The target is a WbuC family cupin fold metalloprotein from Betaproteobacteria, possibly one domain of it: MGIRFFDAALLDGLVAQARTVPRRRAHHNLHTDLGAPAQRLLVAMEPDSYVRPHCHLDPDKAETLILLRGSLGVLTFDADGAVTDTQVIRAGGALPGCDVPPGVWHAIVALESGTVFAEAKAGPYVPLSEAEWGRWAPAETAPAATAYLAAMTGLFTLA

The starting design is a 90-residue minibinder: GVKELMAAIRDVLDKIDKGLMSKKEIADALKEFQKIFNLPKLFEAANDHIASMDDSPEAMKEIGIIALFVLKYGLKQAEREYARQKARGQ

The predicted pose of the binder on its target:
């Protein structure tokens, strides 16, 4: 079992997957299973992919994002759902990544088609609890999700 | 001033949360605040999206979510401006 390299074919294939599914994002796990103590993955994400605002309450579940292609808008919120800060992170730019501490309400939006980032967090995988979802924001499948995503994206494109 | 703006936004937020505003009243409020904020395109885009929707109960939920998002952001910006004015002694 040799070193596995992230080449253009891998990343192009992941972007193609993201473009063909309703969620408009795709994951490539580098860890072997959901029990792994280090969860590491690549994510391709299209601008119309909606990530519901959320946080991780477990003090071990900080989440690191590093851009490989394109750019993300990163948003933080207070507990009432008001956006408190925005920041763009970009592959090859001055700010190529971020680290999200536990307890921070956040969301991400892809600002370019073909955006790819690496994500690292502690395992094991645990689905978010009801308390960890931003209740002010629509669920991913709700009719309002498209409008909410457009509003979040607007903080980066229409400001 | 900024204090009056904050109070006006809070009043509209409360009314939207309570379901006390029509689609037209929400659009009119966003249009009013658009003229005051340094984010006129954000408020305009929200109103354009709202205008494309009907006012059925389902659509009013989406309208509320959009309006609350932009108004909460506007309130946060107003609060920051007020804090900056207080820190400078006015």
């Amino acid at each position: 079992m040799g070193i596995r390299f992230f080449d253009a074919a891998l990343l192009d294939g992941l972007v193609a997957q993201a473009r063909t599914v309703p969620r408009r994002r795709a994951h490539h796990n580098l860890h072997t299973d959901l029990g792994a103590p280090a969860q590491r993955l690549l994510v391709a994400m299209e601008p119309d992919s909606y990530v519901r605002p959320h946080c991780h309450l477990d003090p071990d579940k900080a989440e690191t994002l590093i851009l490989l292609r394109g750019s993300l808008g990163v948003l933080t919120f207070d507990a009432d759902g008001a956006v408190t800060d925005t920041q763009v992170i970009r592959a090859g730019g001055a700010l190529p990544g971020c680290d999200v501490p536990p307890g921070v309400w956040h969301a991400i939006v892809a600002l370019e088609s073909g955006t790819v980032f690496a994500e690292a967090k502690a395992g094991p995988y645990v689905p978010l609890s009801e308390a960890e979802w931003g209740r002010w924001a629509p669920a991913e499948t709700a009719p309002a999700a498209t409008a909410y995503l457009a509003a979040m994206t607007g903080l980066f494109t229409l400001a | 001033g900024v204090k009056e703006l904050m109070a006006a936004i809070r009043d509209v937020l409360d009314k939207i949360d309570k379901g006390l505003m029509s689609k037209k009243e929400i659009a009119d409020a966003l249009k009013e605040f658009q003229k005051i904020f340094n984010l006129p395109k954000l408020f305009e885009a929200a109103n354009d999206h709202i205008a494309s929707m009907d006012d059925s109960p389902e659509a009013m939920k989406e309208i509320g979510i959009i309006a609350l998002f932009v108004l909460k952001y506007g309130l946060k910006q107003a609060e920051r401006e007020y804090a900056r004015q207080k820190a400078r002694g006015q």

The site centres on a largely nonpolar target helix that includes Ala144, Ala147, Tyr148 and Leu155. Nearby lie the target's C-terminal tail, ending at Ala159, and a strand-and-loop segment from Phe77 to Asp85. The binder faces it with helices 3 and 4 and the loop before helix 3.

All structures and outcomes here come from computational prediction, not measurement. Each design mutates the parent, the best binder so far, and is ranked against it.

## Design 1

Problem: How does the binder fare with L39Y in the loop and K41M in helix 3?

Solution: It ranks far worse. In the parent, Leu39 rests against target Ala159 and Lys41 against target Leu158, but the mutant has no reliable predicted pose. A bulkier ring or a lost charge may be responsible; the two cannot be separated here.

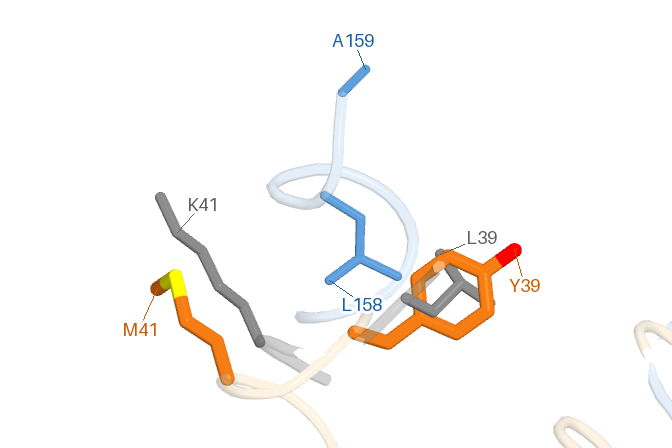
L39Y and K41M beside target Leu158 and Ala159, with old side chains gray, new ones orange and target residues blue. Dashes in these pictures mark polar contacts in a single prediction; the text counts only contacts that most of the models share.

## Design 2

Problem: What follows from the loop mutation N38D?

Solution: The design ranks far worse, and its placement on the target becomes uncertain. Asn38 has no steady contact with the target, so contacts do not explain the result. The added negative charge might disturb the loop.

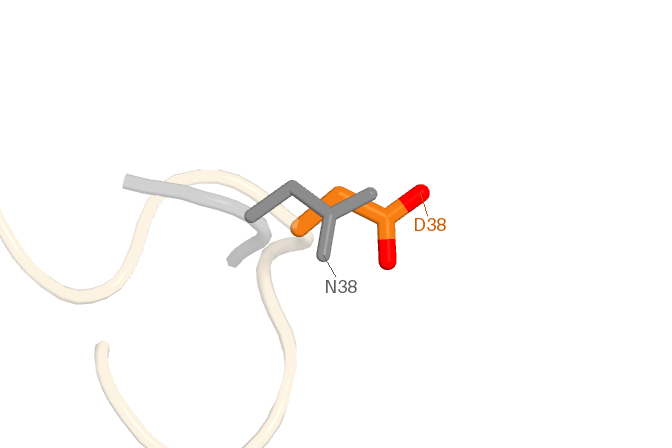
N38D, with no target residue close enough to be drawn.

## Design 3

Problem: What does I65M do in helix 4?

Solution: It ranks far below the parent. Ile65 packs against target Pro138 and Tyr148, whereas the methionine version cannot be placed with confidence. Both residues are hydrophobic, so isoleucine's compact, branched shape probably matters.

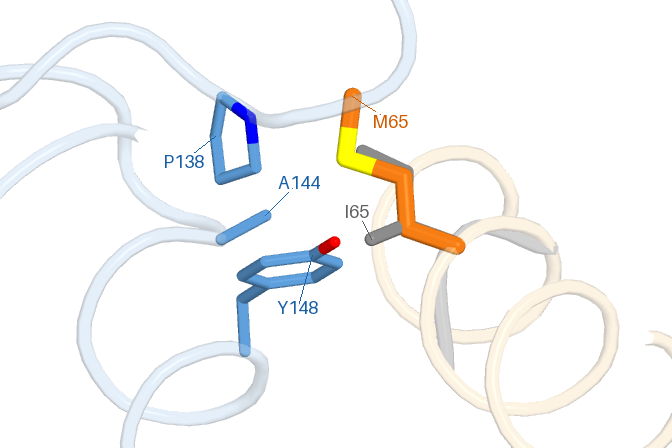
I65M with target Pro138, Ala144 and Tyr148.

## Design 4

Problem: How do R80K and R88K, both in helix 4, affect the ranking?

Solution: The pair ranks better and is carried forward. Lys80 keeps arginine's hydrogen bond to the backbone of target Thr84 but loses the salt bridge with target Asp85. Position 88 has no steady contact before or after, while binder Glu62 shifts from target Pro143 to Ala147. The salt bridge appears dispensable, but the contacts do not explain the gain, and neither mutation can be credited alone.

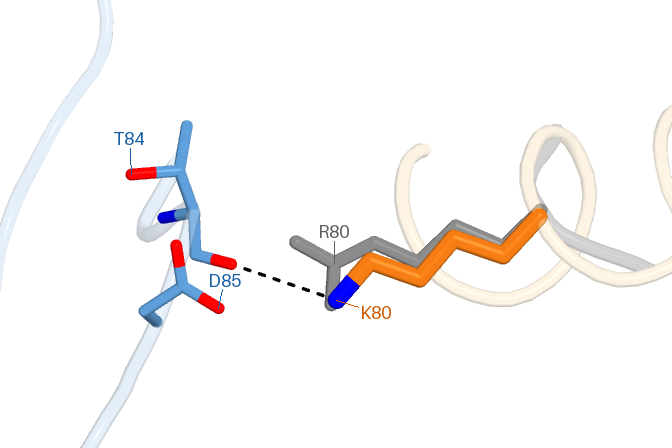
R80K with target Thr84 and Asp85.

## Design 5

Problem: Where does I66V, one carbon shorter in helix 4, rank?

Solution: It ranks better and becomes the parent. Ile66 packs against target Ala147, which Val66 only grazes. Less contact is no obvious route to improvement, though the smaller side chain may let neighbouring residues settle more comfortably.

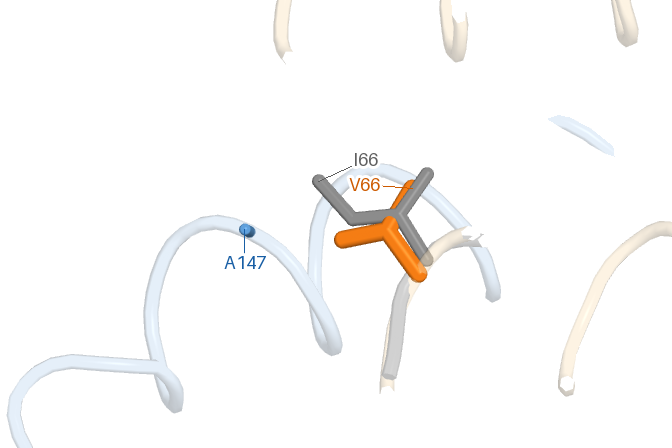
I66V with target Ala147.

## Design 6

Problem: What happens with K41F in helix 3?

Solution: The ranking is far worse. Lys41 lies against target Leu158, but the phenylalanine hardly reaches it. Binder Leu39 also loses target Ala159, and binder Leu42 loses target Gly154. As in Design 1, a hydrophobic residue replaces the lysine, suggesting that its charge suits the target's tail.

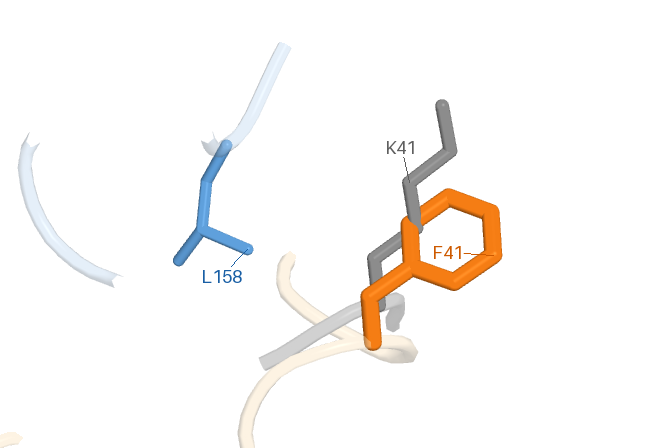
K41F with target Leu158.

## Design 7

Problem: How does I65E in helix 4 compare with the parent?

Solution: It ranks far worse. Ile65 sits against target Tyr148, and with glutamate no dependable pose emerges. A carboxylate is probably costly to bury on this nonpolar patch, and glutamate, like methionine, lacks isoleucine's shape.

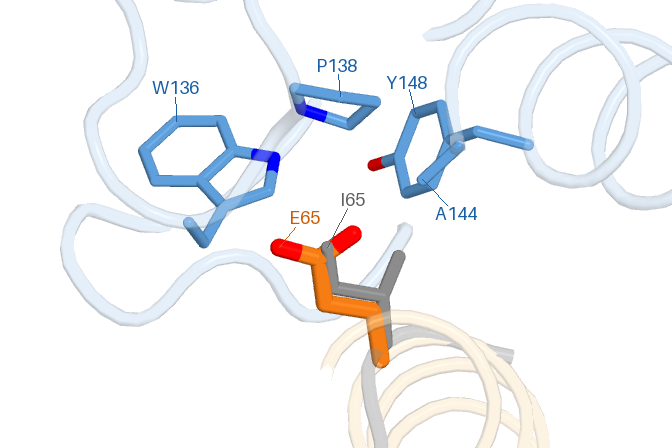
I65E, laid onto the parent's pose, with target Trp136, Pro138, Ala144 and Tyr148.

## Design 8

Problem: What is the effect of E62Y in helix 4?

Solution: This design ranks far worse. Glu62 touches target Ala144 and Ala147, while Tyr62 touches Pro143 and Ala144. So small a shift hardly explains the drop; the ring's bulk or the loss of negative charge may matter more.

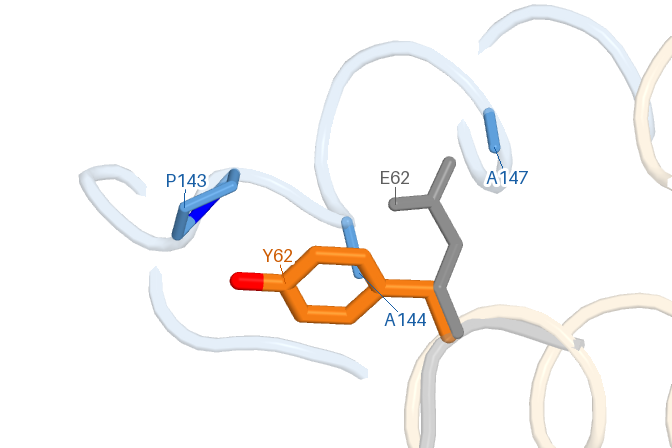
E62Y with target Pro143, Ala144 and Ala147.

## Design 9

Problem: How does the loop mutation L39K fare?

Solution: It ranks better and is kept. Leu39 only packs against target Ala159. Lys39 retains that contact, adds packing on target Leu155, and hydrogen-bonds to the backbones of target Leu155 and Leu158. Binder Lys41 moves from Leu158 to Ala159, and both it and binder Leu42 form backbone-to-backbone hydrogen bonds with Ala159, although binder Tyr73 loses target Val83.

Lysine likely suits this spot because its amino group can reach the free carbonyls where the target helix ends.

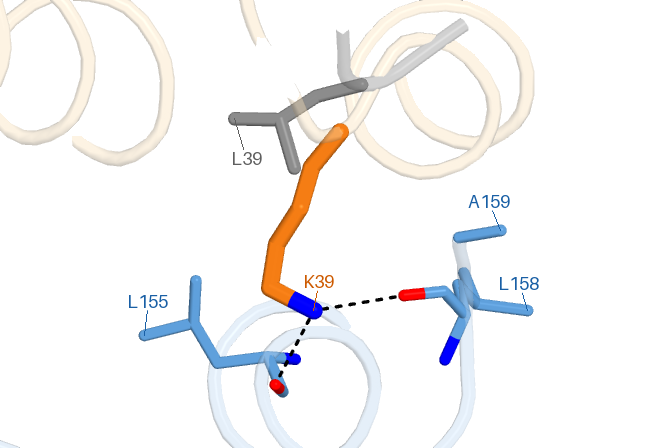
L39K with target Leu155, Leu158 and Ala159.

## Design 10

Problem: What comes of combining P40L in helix 3 with E62F in helix 4?

Solution: The combination ranks far worse and yields no trustworthy pose. In the parent, Pro40 just brushes target Ala159, and Glu62 meets target Ala144 and Ala147. Another ring at 62 echoes Design 8, but losing the rigid proline at the start of helix 3 could also contribute.

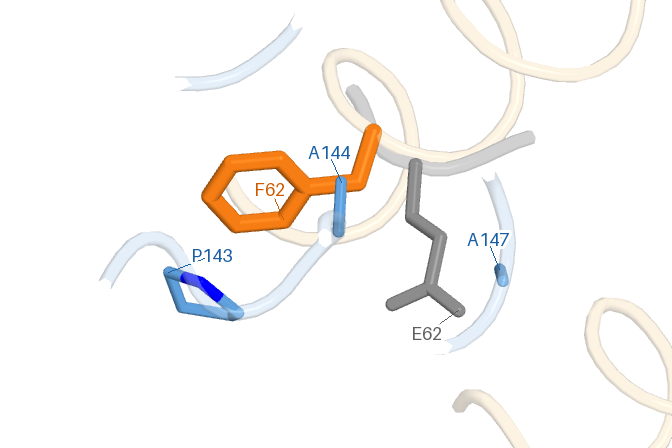
E62F with target Pro143, Ala144 and Ala147.

## Design 11

Problem: How does the binder rank with K39V in the loop and I65V in helix 4?

Solution: It ranks worse. Val39 cannot form lysine's hydrogen bonds to target Leu155 and Leu158, and touches only Ala159. Binder Lys41 and Leu42 lose their backbone bonds to Ala159 too. Val65 keeps target Tyr148 but exchanges Pro138 for Ala144. The lost bonds are a plausible cause, though neither mutation is isolated.

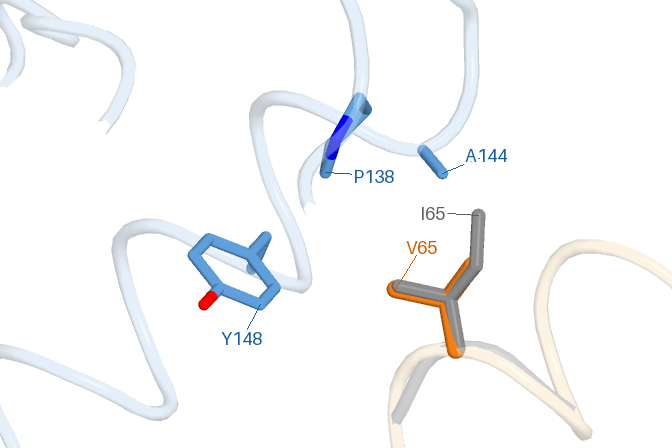
I65V with target Pro138, Ala144 and Tyr148.

## Design 12

Problem: What does E62W do in helix 4?

Solution: It ranks far below the parent. Like tyrosine, Trp62 lies against target Pro143 and Ala144 instead of glutamate's Ala144 and Ala147. Binder Leu42 also loses its backbone bond to target Ala159. Every aromatic tried here accompanies a large drop, suggesting a preference for a slimmer or acidic side chain.

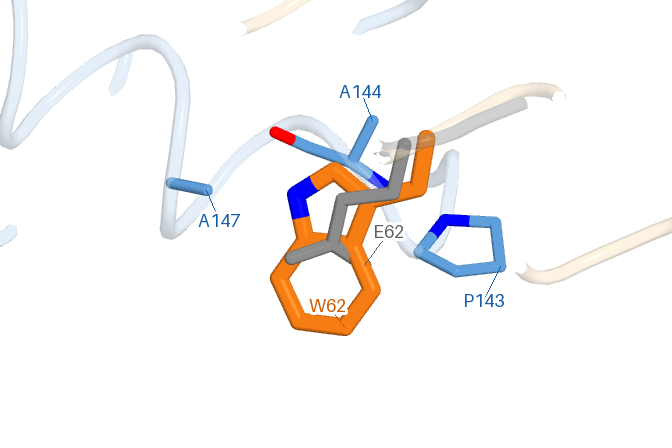
E62W with target Pro143, Ala144 and Ala147.

## Design 13

Problem: Where does H49F in helix 3 rank?

Solution: It ranks better and becomes the parent. His49 touches only target Ala147, whereas Phe49 spans Pro143, Ala144 and Ala147. A nonpolar ring probably matches this shallow hydrophobic surface better than polar histidine does.

Binder Pro40, Leu42 and Ala45 gain packing on target Ala159, Ala151 and Ala150, respectively. The design improves even though Lys39 loses its bond to target Leu158 and its contact with Ala159, and Lys41 loses its backbone bond to Ala159.

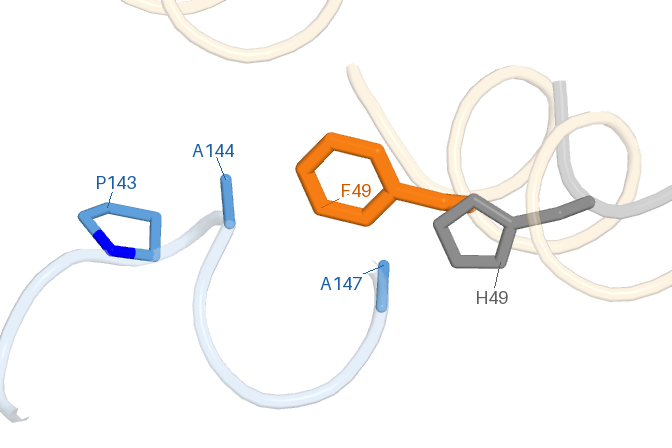
H49F with target Pro143, Ala144 and Ala147.

## Design 14

Problem: What is the result of L42N in helix 3?

Solution: The design ranks far worse. Asn42 touches target Ala151 and Leu155 just as leucine does, but it presumably pays a price for placing a polar amide against them. Binder Lys39 also loses its hydrogen bond to Leu155. New packing by binder Val66, Tyr73 and Lys76, on target Ala147, Val83 and Ala82 respectively, does not compensate.

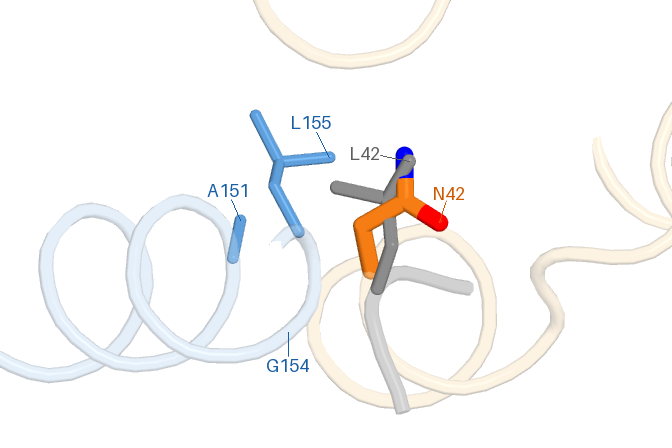
L42N with target Ala151, Gly154 and Leu155.

## Design 15

Problem: How does F69W in helix 4 compare with the parent?

Solution: It ranks far worse. Phe69 nestles among target Val83, Tyr148, Ala151, Met152 and Leu155. Trp69 exchanges Leu155 for target Phe77 and adds hydrogen bonds to Tyr148 and the backbone of target Gly81. However, binder Ile65 loses Tyr148, and binder Lys72 loses its hydrogen bond to target Asp80 and its contact with Ala82. The larger ring seems to fit only by displacing its neighbours.

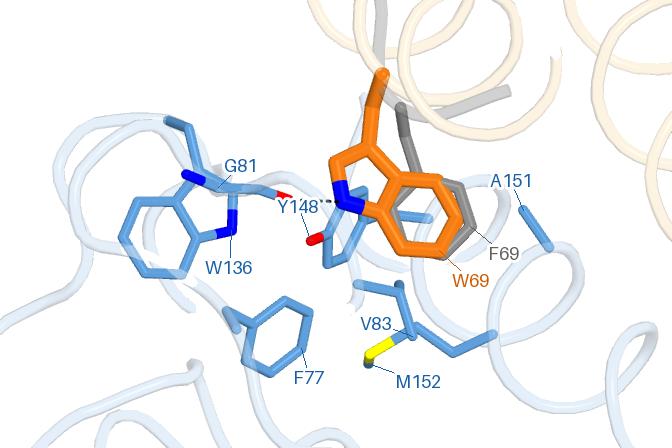
F69W with target Phe77, Gly81, Val83, Trp136, Tyr148, Ala151 and Met152.

## Design 16

Problem: What happens with F69I in helix 4?

Solution: It ranks far worse, with no reliable pose to replace phenylalanine's packing between target Val83 and the helix around Tyr148 and Met152. Isoleucine probably underfills the pocket that tryptophan crowds.

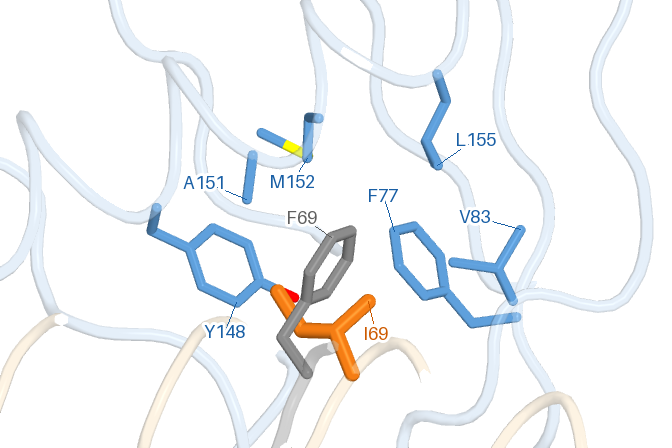
F69I with target Phe77, Val83, Tyr148, Ala151, Met152 and Leu155.

## The best design

Design 13 is the overall best. It carries L39K, H49F, I66V, R80K and R88K, ranks far better than the starting design, and has a confidently predicted interface.

Its sequence is: GVKELMAAIRDVLDKIDKGLMSKKEIADALKEFQKIFNKPKLFEAANDFIASMDDSPEAMKEIGIVALFVLKYGLKQAEKEYARQKAKGQ

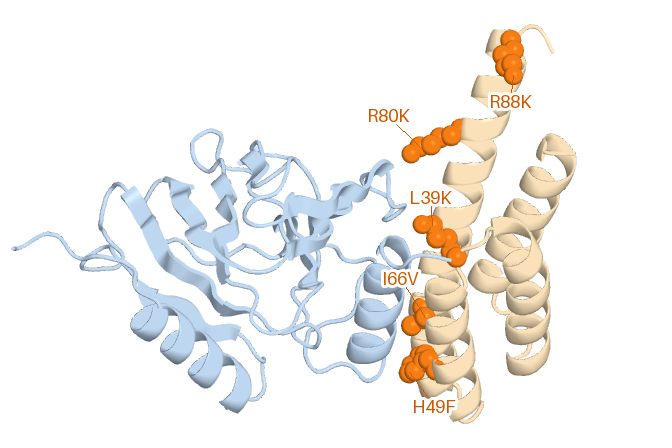
The final complex, with the target pale blue, the binder pale orange and the side chains that differ from the start as orange spheres.

## What this target wants

The predictions favor a closely fitted hydrophobic core. Binder Phe69 fills the pocket between target Val83 and the helix, Ile65 meets Pro138 and Tyr148, Leu42 covers Ala151 and Leu155, and Phe49 spans Pro143, Ala144 and Ala147. At binder position 66, valine is preferred to isoleucine.

Around that core, they favor polar side chains that reach the target's backbone. In the final model, binder Lys39 hydrogen-bonds to target Leu155 and Glu62 to Ala144. Binder Lys72 and Lys80 bond to the backbones of target Asp80 and Thr84, and Lys76 pairs with Asp78's side chain, though none of these three lysines is tested alone.

The predictions disfavor aromatics at binder position 62, phenylalanine at 41, aspartate at 38, asparagine at 42, methionine or glutamate at 65, and either tryptophan or isoleucine at 69. Overall, they favor matching shape and polarity at each position over simply adding contacts.